# Designing a minibinder against a DUF4251 protein

Our target is a DUF4251 domain-containing protein from Bacteroidales.

Target sequence: MHRKTLILLMLFASLTGAAQTTNKSTTTSGQNQEIITLLSKIDTLMAINNELLEHLEINTSLKGRYKLYKTDNIYTFLQLDTKTGKIDQVQWSLDSDKEGSMTINSDDLSFGMGYGSGSFELYPTQNIYQFILIDKTDGRKWHVQWGLSETKRWIRRMY

Starting binder: MTKEEKLQQQNVLGNIHNAKKEFKASGESTDELDELEDAVEEAESAEEIIELVEDFVSDYLNQ

Co-folded model of the target and the binder:
Amino acid sequence: MHRKTLILLMLFASLTGAAQTTNKSTTTSGQNQEIITLLSKIDTLMAINNELLEHLEINTSLKGRYKLYKTDNIYTFLQLDTKTGKIDQVQWSLDSDKEGSMTINSDDLSFGMGYGSGSFELYPTQNIYQFILIDKTDGRKWHVQWGLSETKRWIRRMY
Amino acid sequence: MTKEEKLQQQNVLGNIHNAKKEFKASGESTDELDELEDAVEEAESAEEIIELVEDFVSDYLNQ
């Protein structure tokens, strides 16, 4: 199949979904004070460690969290929340009536565990509409499709 | 047109732009794609856009 024919068929395929509109303790006084002091130091060190972990987690979670992926359609990007795997189709236009954002995946694919920004990544295929989403922390993968209508915008797990 | 239909129109125009790039890269005229683009820009509904594109693709494949 010629590349031009494939591109034209992809233009047609993007429209058929819209036309169909559908899915498819203590021991003694002195020892007690020493033990109490040691326990207090342990509690302090644990509190400092937890605070450091929260700062590291916050910085990892927020730095570079959202990423825009170019598509072969000049007006269309995919926005990925790299922490959660949530995906939106983003369209721009010089005419504000013709631009907007449309949901592809609204689910937190990390299930709230939140290992941080950069956990999820989108990989384009040679099919203009098809992307692969991967969770780089565990290797789970999803087939992602963007498109003109809600029935053409979907995500499904690849096993 | 509704907001959804306007989004669909813009998306179709983006696909036509991509097709024109491929036609140019292969040395083919984009005149017929330019006419489709103009018709899609002036369409009053998503149904009209679908018919325009279906007719174009059908005509192209039956050459």

Every structure and outcome here is a computed prediction, with no experiment behind it.

## 1. Q10Y and N11F

The verdict on Q10Y with N11F is reduced predicted binding. Both put aromatic rings in place of amides on the binder's first helix. Neither this design nor the start docks convincingly, so contacts cannot tell us why. The start remains the incumbent, our best so far.

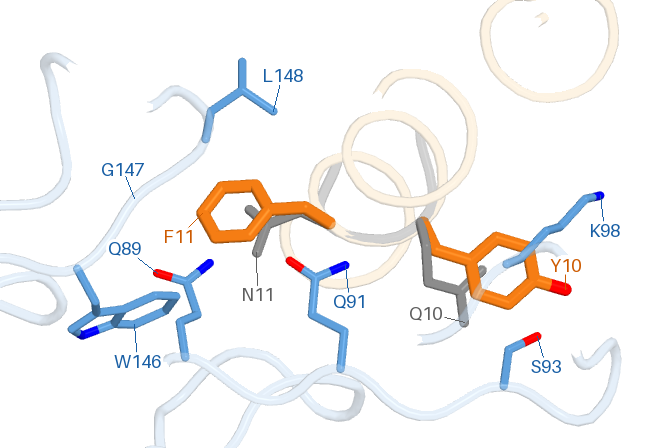
Q10Y and N11F near target Q91, K98 and L148, with old side chains gray, new ones orange and target residues blue. Only one of the repeated predictions is pictured each time, with dashes for its possible hydrogen bonds; only those that persist from model to model count as bonds in the text.

## 2. N15L and A19Y

We drop the N15L, A19Y variant, which is predicted to bind worse. It adds hydrophobic bulk farther along that helix, but again we have no reliable pose to interpret.

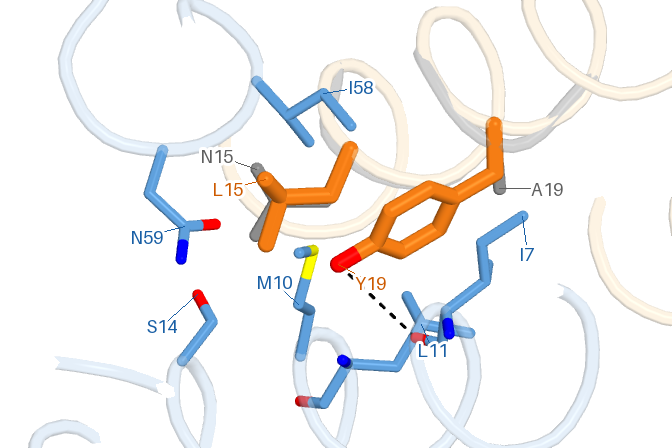
N15L and A19Y near target I7, M10 and L11, with the old binder overlaid on the new pose.

## 3. Q10N

Incorporating Q10N leaves expected affinity about the same. We do get a credible pose: the shorter amide rests against target Y75 and K98 and hydrogen-bonds to Q91 and the W92 backbone. Still, the incumbent stays.

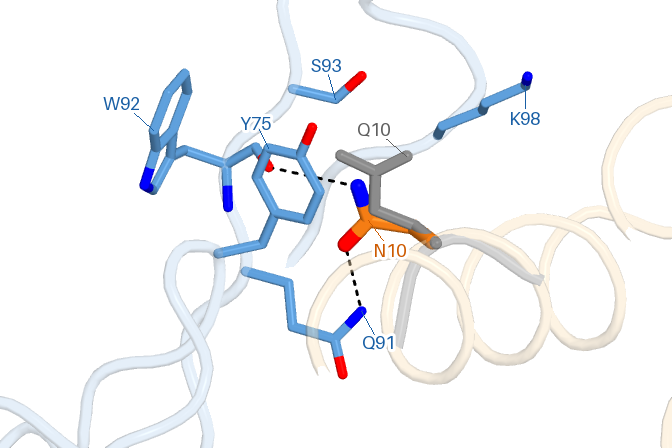
Q10N with target Y75, Q91, W92 and K98.

## 4. L7P and N11F

Our calculations indicate that L7P with N11F disfavors complex formation. Proline may disturb the first helix, but with no dependable pose before or after, that is a guess. We keep neither change.

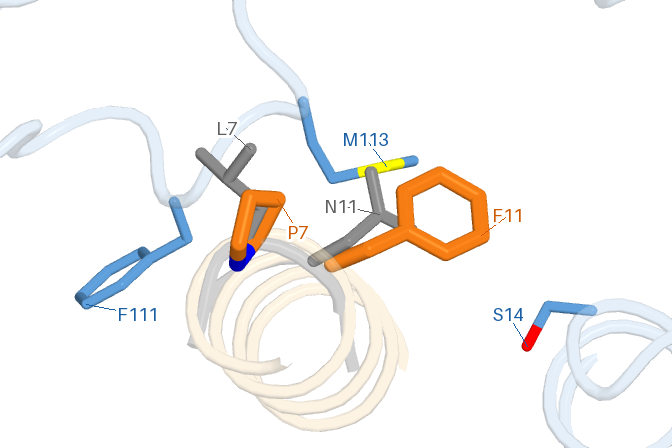
L7P and N11F with target S14, F111 and M113, the old binder overlaid on the new pose.

## 5. N11A

The verdict on N11A is greatly improved predicted binding. The binder now docks convincingly, with the backbone of its A11 hydrogen-bonded to N73 in a target loop. A small side chain probably lets the helix approach closely, which would also fit the setbacks with phenylalanine here. This becomes the incumbent.

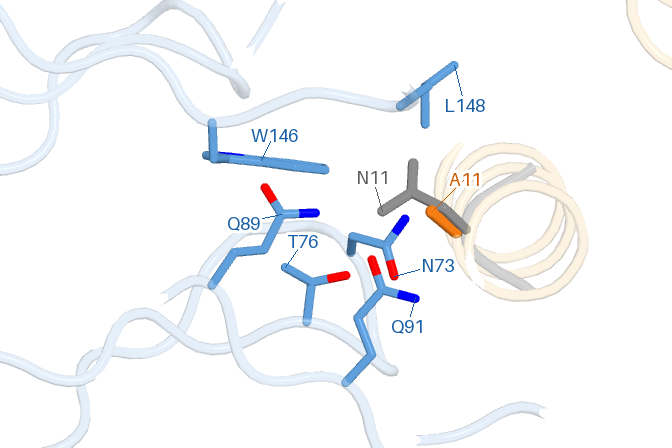
N11A with target N73, W146 and L148.

## 6. L7M and N18D

The L7M, N18D variant is predicted to bind far worse, so we drop it. In the incumbent, binder L7 lies against target E99, G100 and M102, its backbone hydrogen-bonded to Q91, while binder N18 touches target D72. Now the pose becomes unreliable. An aspartate beside D72 might be repelled, but either change could be responsible.

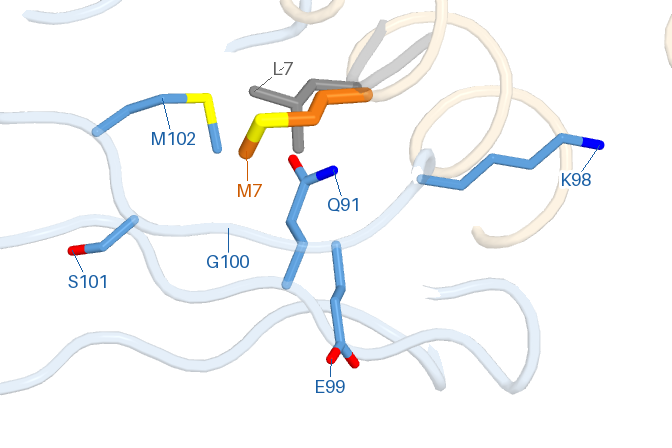
L7M near target Q91, G100 and M102, with the variant placed on the earlier pose.

## 7. L7P and L13F

Incorporating L7P and L13F sharply reduces expected affinity, and both are discarded. No convincing pose survives. Binder L13 only grazes target Y75, so I suspect the proline, which replaces a well-packed leucine and cannot donate a backbone hydrogen bond.

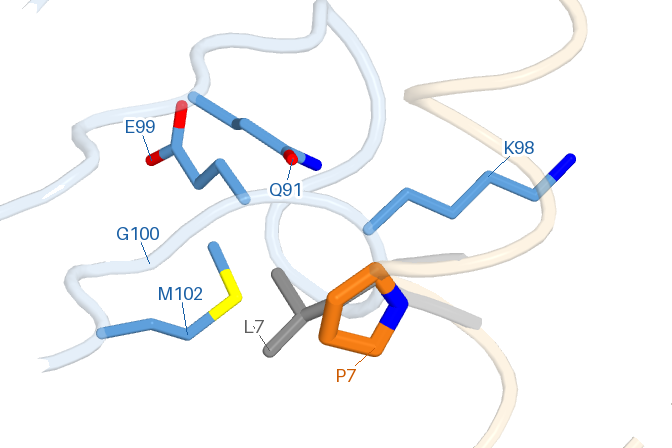
L7P near target Q91, G100 and M102, with the variant placed on the earlier pose.

## 8. Q8D

Our calculations indicate that Q8D strongly disfavors complex formation here. Binder Q8 rests on target L148, and with aspartate the docking becomes uncertain. That contact alone does not explain so large a loss. The incumbent stands.

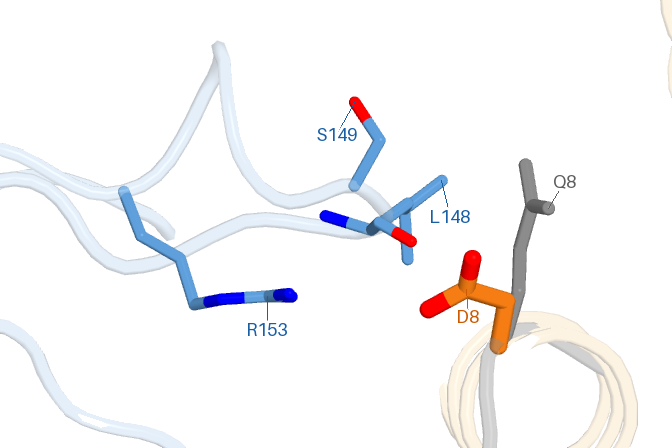
Q8D near target L148, S149 and R153, with the variant placed on the earlier pose.

## 9. L7F and N15S

The verdict on L7F with N15S is reduced predicted binding. The ring at binder position 7 adds contact with target Q89 and S101, and binder E4 reaches M102. But where binder N15 hydrogen-bonds to both target N73 and Y129, serine keeps only Y129. The pose shifts, and binder N18 leaves D72. Those losses may outweigh the new packing, and we pass on the pair.

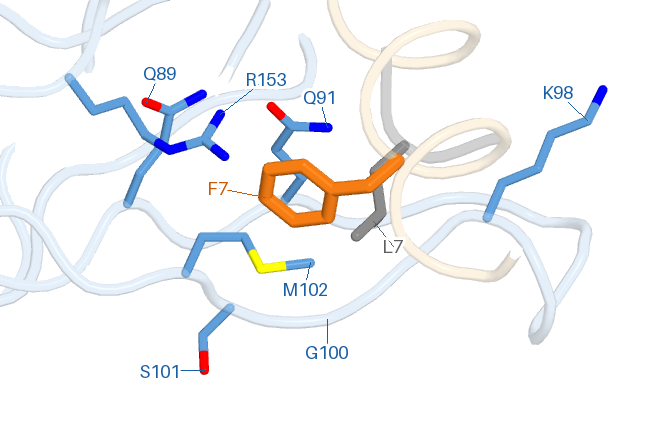
L7F with target Q89, Q91, G100, S101 and M102.

## 10. L7F and Q10N

The L7F, Q10N variant is a keeper, predicted to bind better. Binder F7 again spreads over the target's strands at Q89, Q91 and G100 through M102, and binder E4 again reaches M102. Binder N10 gives up glutamine's hydrogen bond to target S93 but keeps the one to the W92 backbone.

A flat ring plausibly suits the surface over a glycine, though we cannot divide the credit. Notice that this new incumbent retains N15, hinting that serine was the trouble last time.

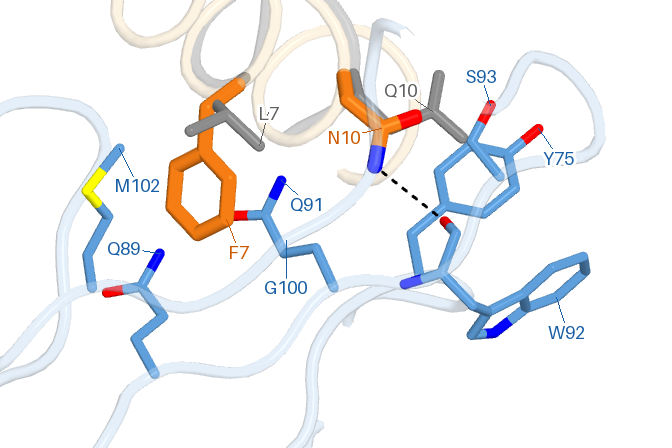
L7F and Q10N with target Y75, Q91, W92, G100 and M102.

## 11. Q8D and N18T

Incorporating Q8D and N18T boosts expected affinity, and we carry both forward. Binder D8 stays against target L148 and adds a salt bridge to R153. Binder T18 replaces simple packing on target D72 with a hydrogen bond to its backbone.

Remember that Q8D alone was a large setback. Its value apparently depends on context, here F7, N10 and T18.

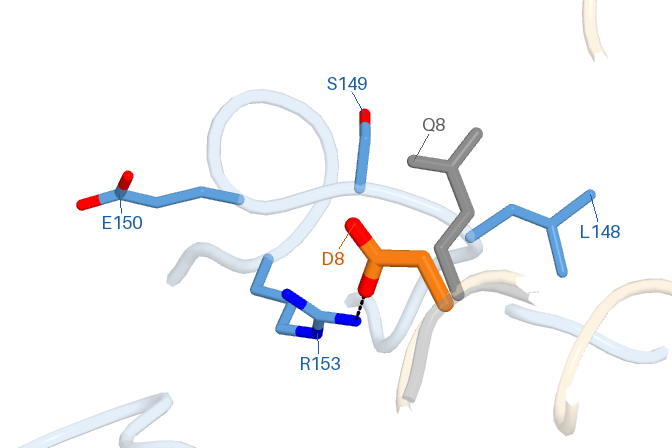
Q8D with target L148, E150 and R153.

## 12. E4F and F7M

Our calculations indicate that E4F with F7M strongly disfavors complex formation. Binder F4 still touches target M102 and removes a like charge near E150. Binder M7 keeps the backbone bond to target Q91 but trades Q89 for E99, and binder N10 gains a bond to Q91. Perhaps a flexible chain covers the strands less well than a ring, but the contacts hardly explain the size of the loss. We keep the incumbent.

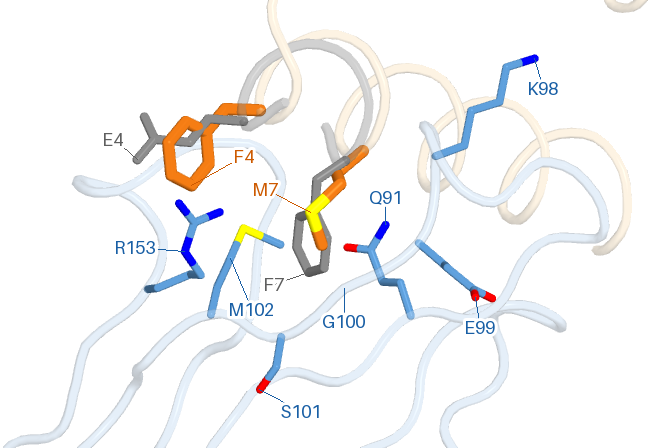
E4F and F7M with target Q91, E99, G100 and M102.

## 13. F7H and N10Y

The verdict on F7H with N10Y is greatly reduced predicted binding. We lose any trustworthy pose. Histidine may be too polar for the patch around target M102, or tyrosine too bulky beside W92. Neither is kept.

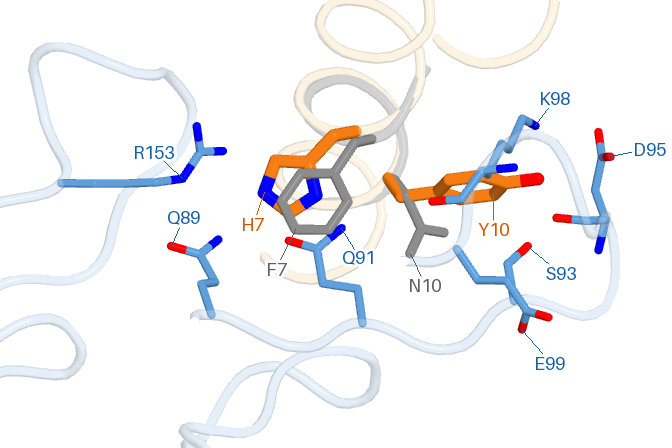
F7H and N10Y near target Q89, Q91, S93 and K98, with the variant placed on the earlier pose.

## 14. D8E and N10Y

We drop the D8E, N10Y variant, which is predicted to bind far worse. Binder E8 preserves the salt bridge to target R153 and the contact with L148. Binder Y10 gains a hydrogen bond to target S93 but loses the one to the W92 backbone. That makes tyrosine the likelier culprit, although it is never tested alone.

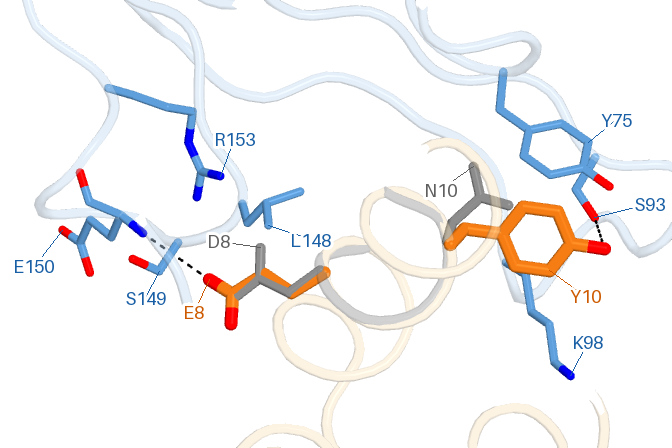
D8E and N10Y with target Y75, S93, L148 and R153, the old binder overlaid on the new pose.

## 15. F7E

Incorporating F7E sharply reduces expected affinity. With this single change, the binder no longer docks convincingly. We have removed the ring covering the target's strands and put a negative charge near target E99, and both probably hurt. F7 stays.

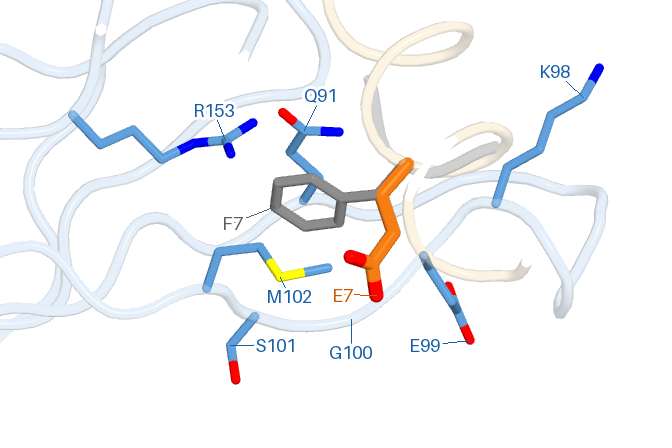
F7E near target E99, G100 and M102, with the variant placed on the earlier pose.

## 16. T18Y and I50D

Our calculations indicate that T18Y with I50D favors complex formation. Binder Y18 gives up threonine's bond to the target D72 backbone and instead packs against target L11, D72 and I128. Position 50, on the binder's third helix, makes no lasting target contact either way. So the ring's reach to hydrophobic neighbors is the likelier explanation, though unproven. Both changes enter the incumbent.

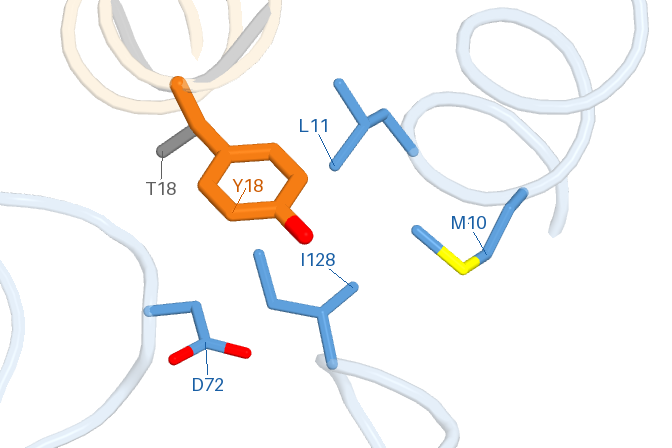
T18Y with target L11, D72 and I128, the old binder overlaid on the new pose.

## 17. D8E and N10Q

The verdict on D8E with N10Q is reduced predicted binding. Each side chain grows by a methylene. Binder Q10 keeps the bond to the target W92 backbone and regains S93, but binder E8 loses the R153 salt bridge. That loss may matter, although glutamate did make the bridge in design 14. The incumbent holds.

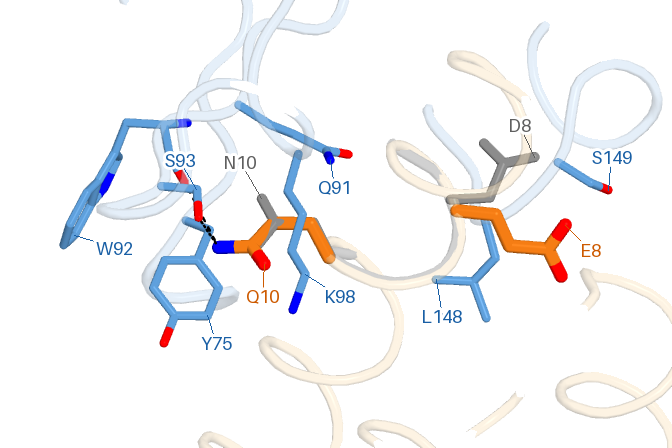
D8E and N10Q with target W92, S93, K98 and L148.

## What this target wants

Design 16 is our best overall, with a confidently modelled interface and far better predicted binding than the start. It carries L7F, Q8D, Q10N, N11A, N18Y and I50D.

Final binder: MTKEEKFDQNAVLGNIHYAKKEFKASGESTDELDELEDAVEEAESAEEIDELVEDFVSDYLNQ

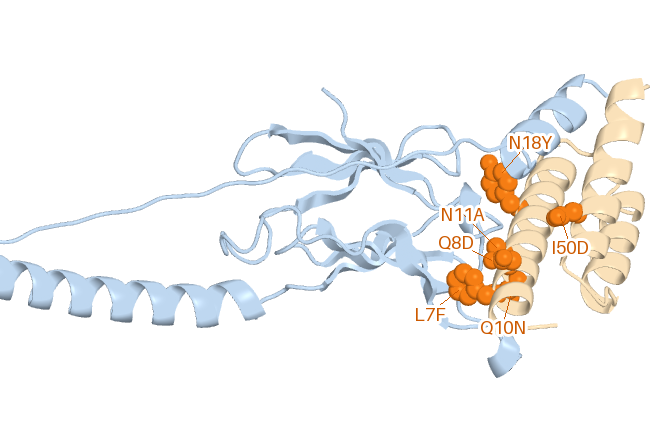
The final complex, with the target pale blue, the binder pale orange and side chains that differ from the start as orange spheres.

The predictions favor an interface carried by the binder's first helix. They want a small residue at 11, where alanine sits close to target N73 and L148, and a hydrophobic ring at 7, over the strands around G100 and M102. A tyrosine at 18 reaches target L11 and I128.

Between these, they favor short polar side chains: asparagine at 10 for the target's W92 backbone, asparagine at 15 for N73 and Y129, and, in the right context, aspartate at 8 for R153.

The model also pairs binder K6, E22 and E28 with target D97, R3 and K4, respectively, and packs binder V53, F56, Y60 and L61 against the target's N-terminal helix. We have not varied those positions.

As for what to avoid, the clearest predicted penalty is glutamate at binder position 7. Designs with proline, methionine or histidine there, tyrosine at 10, phenylalanine at 11, glutamate at 8, or a replacement for N15 also fare worse, though always alongside another change.